The target is a DUF4105 domain-containing protein from Bacteroidota, possibly represented here by a single domain. Its binding site consists largely of loops rich in aromatic side chains. The binder is a three-helix minibinder of 81 residues.

Target sequence: MIHVRIFHGSFTKPFSGDKHRELGGLFGGHVAVQIYDRVYGFYYADRNNIHIFPNPTHKSAIFQNQSLQEWEDIVKHKKETIISIRATEEEKQQMLAFYQRNLESPQWDYSFWGERCASNCHRLLTDFNKVSGGSRFLKAFFPGQLIATLKREAKNRGYLVRTKPGDSRRIWA

Starting design: MSYEEKVKKLDEFREEEKKKTRKVLEELAKKGKTEITKEDMEEPTEEMEKNLKEFIKKYIIDDEELIDDAEEFLGDFKNPQ

Predicted structure:
């Protein structure tokens, strides 16, 4: 099995304890993929700013690889949705190869209108026929959009969905 | 309205707000910006919040799960990842 782990965002301290605490990191959600005991993600690298559109010649993007324990410590008190998806050992090795290539050299820039943590995960899942709609124009841009998409796919495909309660963002009480 | 009709309305709302957001970003780009800050997004976020409140009240006020999904969309917009 692989696990899509979606941190719903909050106004409290962000996950990973990294240098991305400004504009997005303090308040935003994040999407990551657990394969075995490792958690992989895609994120912007510039601490203060996000590119409007993709900049292929001056990318400000990183891929992340952290232990499951590090991830769980960061999201301990945060709202998290976890979607468990069946994958063969061959599929998991192919996904790991994808992440390894991108850890060395990101294939995409991170931008507001472009590739983001949620859309990158959606693309990966679509490429492995686990969901649909992850190609360009209909992909989820935001963690919340991916949650909605995967809940619908889970009903049709028998994926396990669980949500850990915790801090989250709301505009209606 | 049926649940399916409410879901369709929410999808349409999200797509319309994304189109508005793209226009805002294009206007910033015309002024020579290549990056955005929190201050750049304050007014668009306030406008989206107003529109979301109106949308919820009109179409999905009786569906707590759909309200949660809509609120997650606004939260993501306020705090892009």
């Amino acid at each position: 099995m692989i696990h899509v782990r979606i941190f719903h965002g909050s106004f409290t301290k962000p996950f990973s304890g990294d240098k991305h605490r400004e504009l997005g990191g303090l308040f935003g959600g994040h999407v990551a993929v657990q394969i075995y005991d490792r958690v992989y993600g895609f994120y912007y690298a510039d601490r203060n700013n996000i590119h409007i559109f993709p900049n292929p010649t001056h990318k400000s993007a990183i891929f992340q690889n952290q232990s499951l324990q590090e991830w769980e410590d960061i999201v301990k008190h945060k709202k998290e949705t976890i979607i468990s998806i069946r994958a063969t050992e061959e599929e998991k090795q192919q996904m790991l190869a994808f992440y390894q290539r991108n850890l060395e050299s990101p294939q995409w820039d991170y931008s507001f209108w472009g590739e983001r943590c949620a859309s990158n995960c959606h693309r990966l899942l679509t490429d492995f026929n686990k969901v649909s709609g992850g190609s360009r124009f209909l992909k989820a841009f935001f963690p919340g959009q991916l949650i909605a998409t995967l809940k619908r796919e889970a009903k049709n495909r028998g994926y396990l969905v669980r949500t850990k309660p915790g801090d989250s963002r709301r505009i209606w009480a | 309205m049926s649940y399916e009709e409410k879901v369709k309305k929410l999808d349409e709302f999200r797509e319309e707000e994304k189109k508005k957001t793209r226009k805002v970003l294009e206007e910033l780009a015309k002024k020579g910006k290549t990056e955005i800050t929190k201050e750049d997004m304050e007014e668009p976020t306030e406008e989206m919040e107003k529109n979301l409140k109106e949308f919820i009240k009109k179409y999905i006020i009786d569906d707590e799960e759909l309200i949660d999904d809509a609120e997650e969309f606004l939260g993501d917009f306020k705090n892009p990842q």

All structures and effects are computed, not measured, with each effect drawn from a comparison of predicted interfaces. Each step modifies the running best, initially the starting design.

The first step changes Gly75 to Glu in binder helix 3, where the glycine backbone hydrogen-bonds to target Arg169. The variant ranks lower and is discarded. It has no reliable pose, so a poor fit of glutamate's charge or length is only a conjecture.

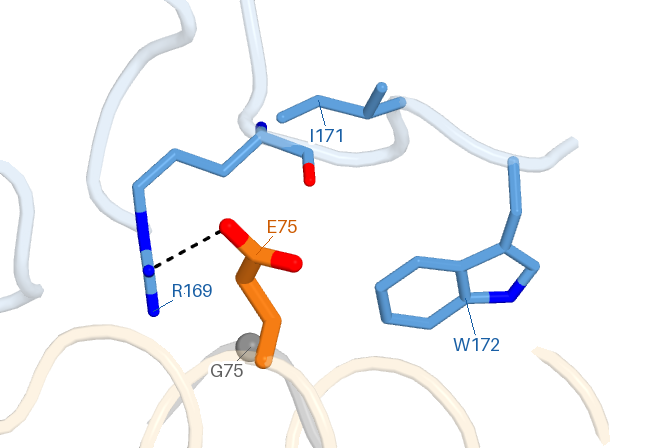
Gly75 to Glu, with the old residue in gray, the new in orange and target Arg169, Ile171 and Trp172 in blue. The close-ups each come from a single predicted structure, whose polar contacts are dashed; a bond that most other predictions lack is treated as absent in the text.

Step 2 changes Pro80 to Val in the binder's tail, where proline rests on target Phe112. The replacement is predicted to be neutral and is not retained. Valine keeps the contact, suggesting that either small nonpolar residue serves.

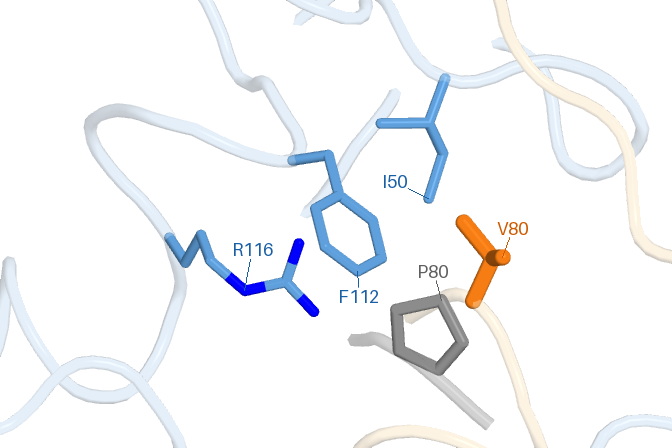
Pro80 to Val, with target Ile50, Phe112 and Arg116.

Step 3 combines Lys18 to Glu, Glu71 to Asp and Asp76 to Pro. Lys18, in helix 1, touches target Phe141. In helix 3, Glu71 meets target Arg170, Ile171 and Trp172, and Asp76 meets target Phe142 through Gly144 and Arg169, each acid forming a salt bridge. Predicted binding is weaker, and no dependable pose emerges. Charge reversal, shorter reach or proline's distortion of the helix could each contribute.

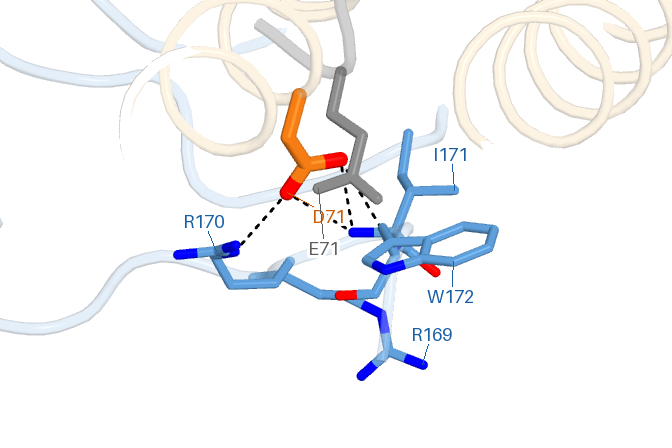
Glu71 to Asp, with target Arg169, Arg170, Ile171 and Trp172.

Step 4 changes Lys38 to Ser in helix 2, where lysine grazes target Phe27. The ranking is essentially unchanged, and lysine stays. Serine only brushes target Leu26, consistent with a peripheral position.

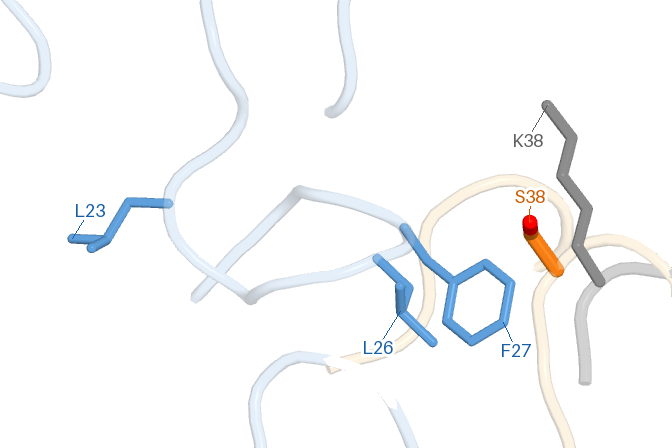
Lys38 to Ser, with target Leu23, Leu26 and Phe27.

Step 5 introduces Phe73 to Ile, Phe77 to Ile and Pro80 to Arg. Phe73 lies against target Phe142 and Gln145, and the other two against target Phe112. By the model, this variant is less likely to bind, and its placement is uncertain. Losing aromatic surface or adding charge beside a nonpolar patch may be responsible.

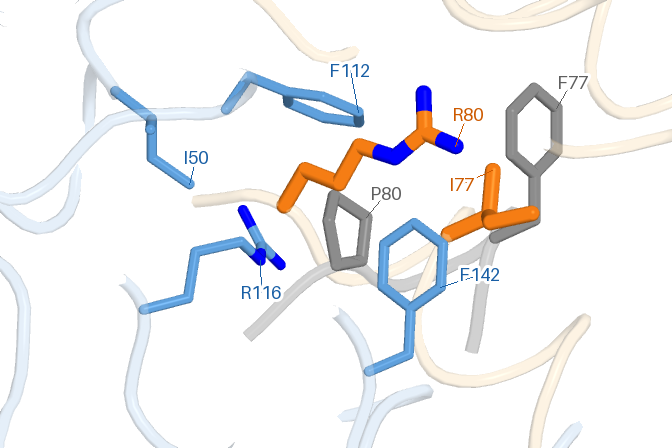
Pro80 to Arg and Phe77 to Ile, with target Ile50, Phe112, Arg116 and Phe142.

Step 6 comprises Glu26 to Asp, Lys33 to Met and Thr34 to Asp. Glu26 and Lys33 skim target Phe53 and Ile52, respectively, while Thr34, in the loop after helix 1, shares a backbone hydrogen bond with that isoleucine. The set is predicted to be deleterious. With no trustworthy pose, contacts cannot explain why.

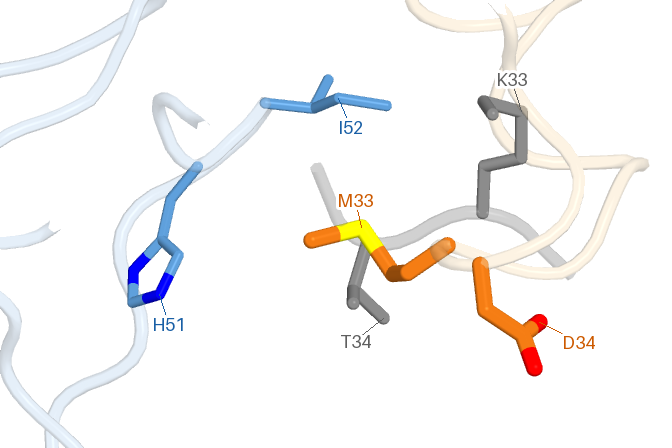
Lys33 to Met and Thr34 to Asp, overlaid on the earlier pose, with target His51 and Ile52.

Step 7 changes Ile36 to Val in the same loop. Ile36 contacts target Ile52 and Phe112 and hydrogen-bonds to target Ile50, backbone to backbone. Predicted binding is similar, and the running best stands. Valine loses the Ile52 contact but keeps the others, which apparently suffice.

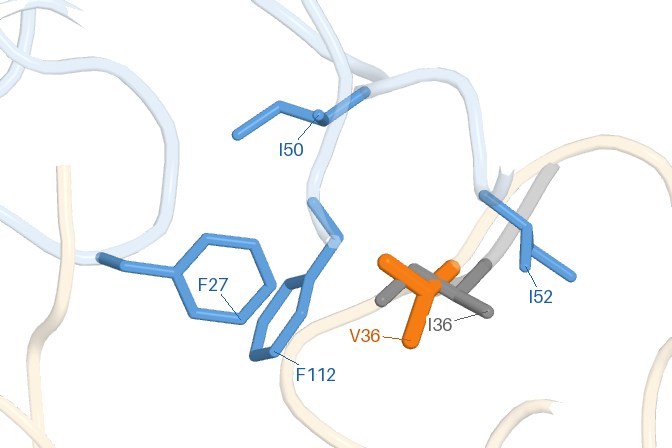
Ile36 to Val, with target Ile50, Ile52 and Phe112.

Step 8 changes the terminal Gln81 to Ser; the glutamine backbone hydrogen-bonds to target Tyr110. The variant ranks about level and is not kept. Serine lies against target Gly24 instead, suggesting an adaptable terminus.

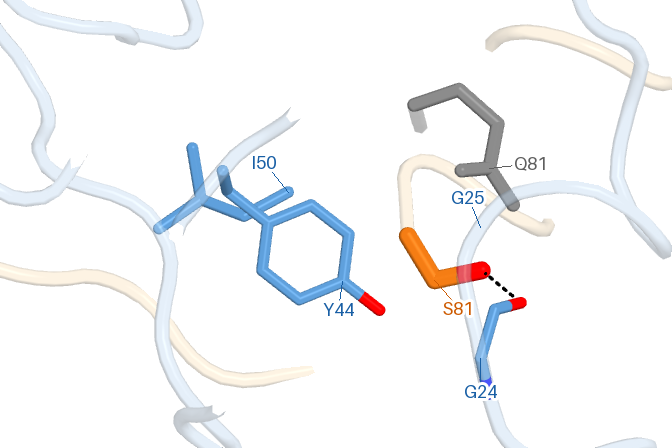
Gln81 to Ser, with the old binder overlaid on the new pose near target Gly24, Gly25, Tyr44 and Ile50.

Step 9 changes Arg14 to Tyr in helix 1, where arginine just reaches target Ala148. The predicted effect is neutral, so arginine remains. Tyrosine meets target Gln145, and binder Glu65 and Asp68 gain salt bridges to target Lys151 and Lys79. Added contacts evidently need not improve a prediction.

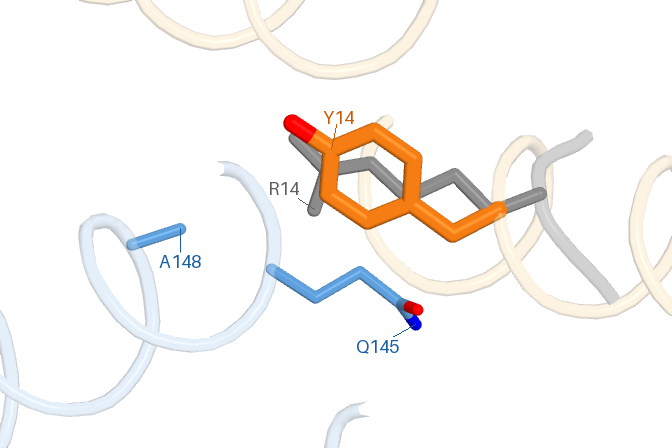
Arg14 to Tyr, with target Gln145 and Ala148.

Step 10 combines Arg22 to Tyr, Leu25 to Trp and Glu35 to Ile. In helix 1, Arg22 touches target Trp113, and Leu25 sits among target Ile52, Phe112 and Trp113. Loop residue Glu35 contacts target Asn49 and His51, near target Asp46. The combination is predicted to weaken binding and yields no convincing pose. Tryptophan may be too bulky, although its effect is not isolated.

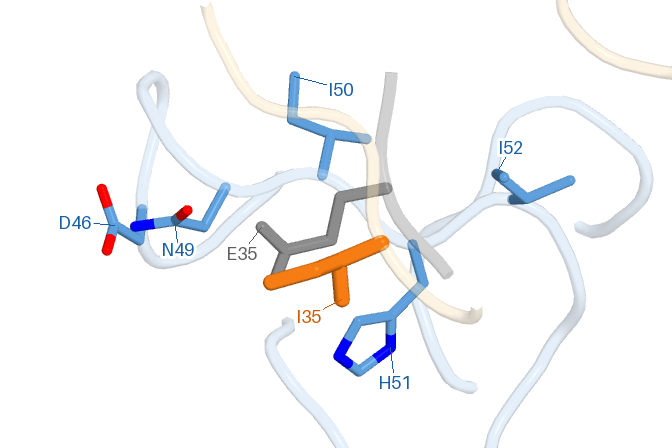
Glu35 to Ile, with target Asp46, Asn49 and His51.

Step 11 introduces Leu25 to Phe, Glu35 to Lys and Asp69 to Glu. The first two start from the contacts just described, while Asp69, in helix 3, lightly touches target Ala148 and Lys151. Predicted binding is far stronger, and the variant becomes the running best. Phe25 rests on target Ile52 and Trp113, Lys35 hydrogen-bonds to target Asn49, and Glu69 settles against target Ala148. Plausibly, the ring suits the hydrophobic patch, lysine removes repulsion from target Asp46, and glutamate adds reach. No single replacement can be credited.

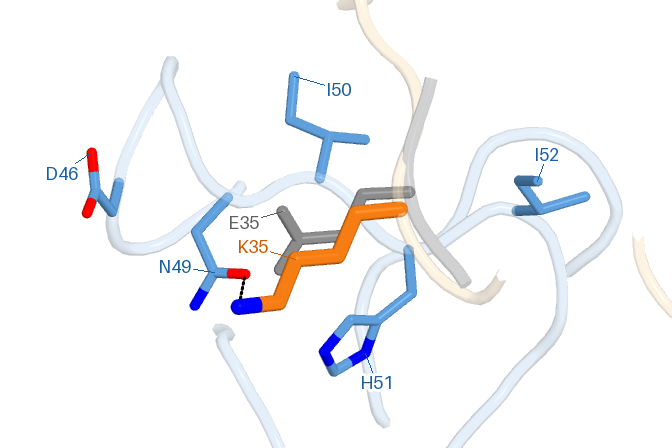
Glu35 to Lys, with target Asp46, Asn49 and His51.

Step 12 comprises Thr34 to Val, Glu71 to Trp and Pro80 to Tyr. Thr34 pairs with the backbone of target Ile52, Glu71 contacts target Arg170 and Ile171, and Pro80 contacts target Ile50 and Phe112. The variant ranks far lower and cannot be placed reliably. The large rings may crowd the interface, or valine may disturb the loop.

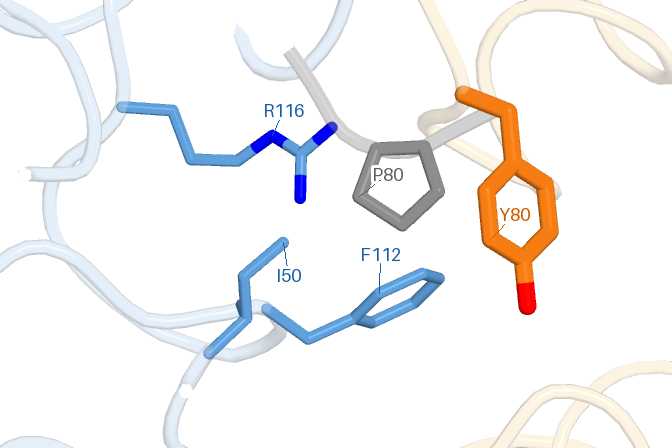
Pro80 to Tyr, overlaid on the earlier pose, with target Ile50, Phe112 and Arg116.

Step 13 changes Gly75 to Asn; in the running best, this glycine only grazes target Phe27 and Gly28. The replacement is predicted to be beneficial and is carried forward. Asn75 lies against target Phe11, and binder Ile56 gains contact with target Phe15, although some contacts elsewhere lapse. A compact neutral amide may fill space here without glutamate's charge or length.

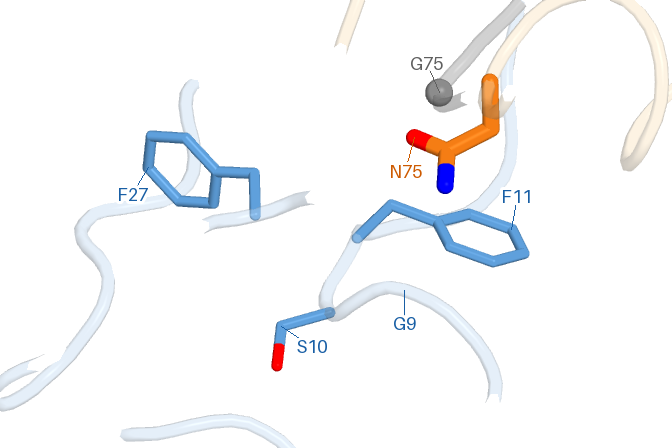
Gly75 to Asn, with target Gly9, Ser10, Phe11 and Phe27.

Step 14 combines Lys18 to Tyr, Glu26 to Gln and Glu72 to Arg. Lys18 lies among target Trp113, Phe137 and Phe141, hydrogen-bonding to target Gln145 and the Phe137 backbone. Glu26 touches target Phe53, and Glu72, in helix 3, engages target His8 and Gly144. The variant is far less likely to bind, by the model. The new residues preserve these contacts, but Arg72 sits near target Lys79, and binder Glu15, Ile56 and Phe73 lose packing. Charge repulsion is one possible cause.

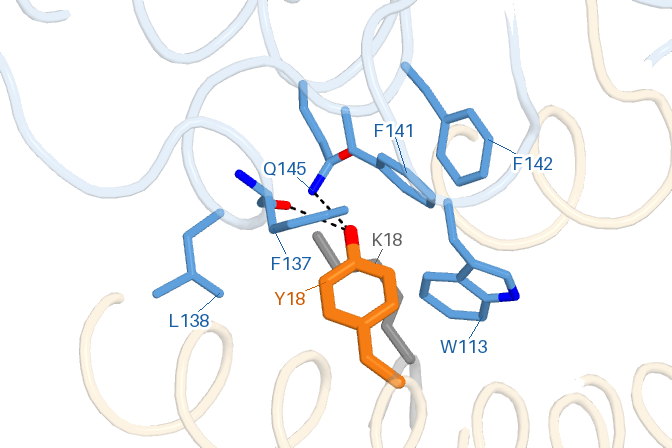
Lys18 to Tyr, with target Trp113, Phe137, Phe141 and Gln145.

Step 15 introduces Tyr3 to Lys, Glu26 to Asp and Asn75 to Glu. Tyr3, in helix 1, hydrogen-bonds to target Arg152, while Glu26 and Asn75 touch target Phe53 and Phe11. Predicted binding is much weaker. The pose shifts, Lys3 finds no stable partner, Asp26 scarcely reaches Phe53, and Glu75 lies along target Gly9, Ser10 and Phe11. Lost contacts in helix 1 may matter, as may Glu75, which is also disfavored in step 1.

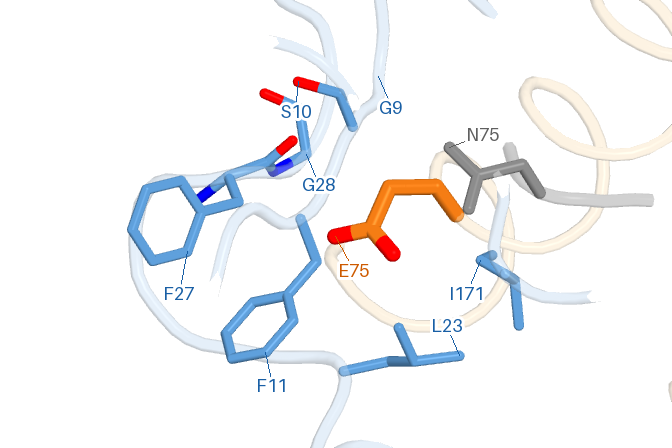
Asn75 to Glu, with target Gly9, Ser10 and Phe11.

Step 16 changes Phe25 to Tyr, where the ring nestles among target Ile52, Phe53 and Trp113. This replacement is predicted to be strongly deleterious. Tyr25 contacts target Phe112 in place of Phe53, binder Ala29 also loses Phe53, and binder Thr34 loses its backbone bond to target Ile52. The added hydroxyl probably fits this nonpolar patch poorly and unsettles the neighboring loop.

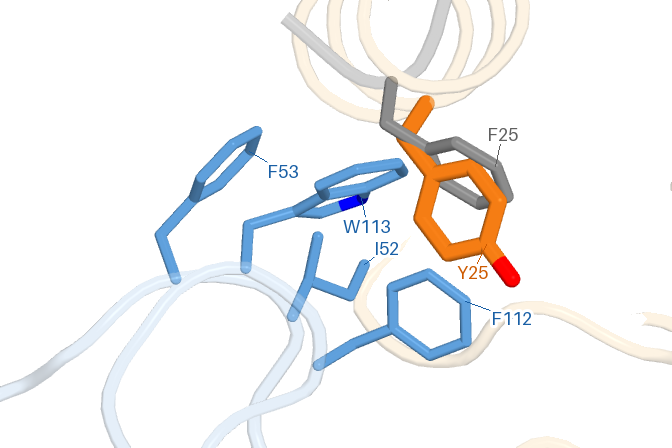
Phe25 to Tyr, with target Ile52, Phe53, Phe112 and Trp113.

The overall best is the step 13 design, which ranks far above the start and carries Leu25 to Phe, Glu35 to Lys, Asp69 to Glu and Gly75 to Asn.

Final design: MSYEEKVKKLDEFREEEKKKTRKVFEELAKKGKTKITKEDMEEPTEEMEKNLKEFIKKYIIDDEELIDEAEEFLNDFKNPQ

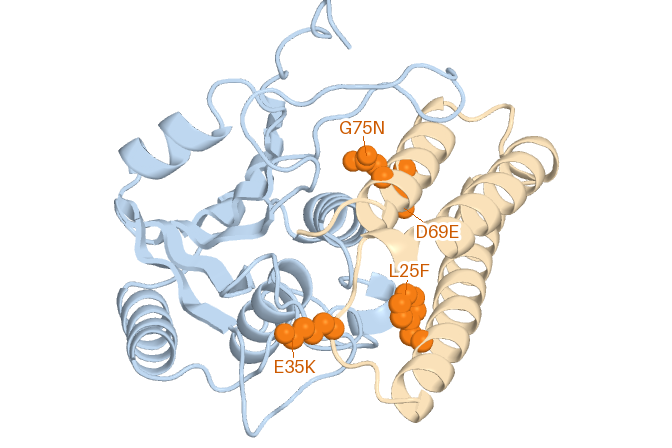
The final complex, with the target in pale blue, the binder in pale orange and the replaced side chains as orange spheres.

The predictions favor a binder that covers the target's hydrophobic loops and adds polar contacts around them. Phenylalanine suits binder position 25, against target Ile52, Phe53 and Trp113, in combination with lysine at 35 near target Asn49 and glutamate at 69 near target Ala148 and Arg152. Neutral asparagine is favored at 75, beside target Phe11. The modelled interface also rests on backbone pairing at binder positions 34 and 36, aromatic packing by Phe73 and Phe77, and hydrogen bonds from Tyr3, Lys18, Glu72 and Asp76, although their separate contributions are untested. Binder positions 14, 36, 38, 80 and 81 tolerate the single replacements tried. The predictions argue most directly against tyrosine at 25 and glutamate at 75. Evidence from combined replacements adds tentative cautions against tryptophan at 25, positive charge at 72, proline at 76 and large side chains at 80.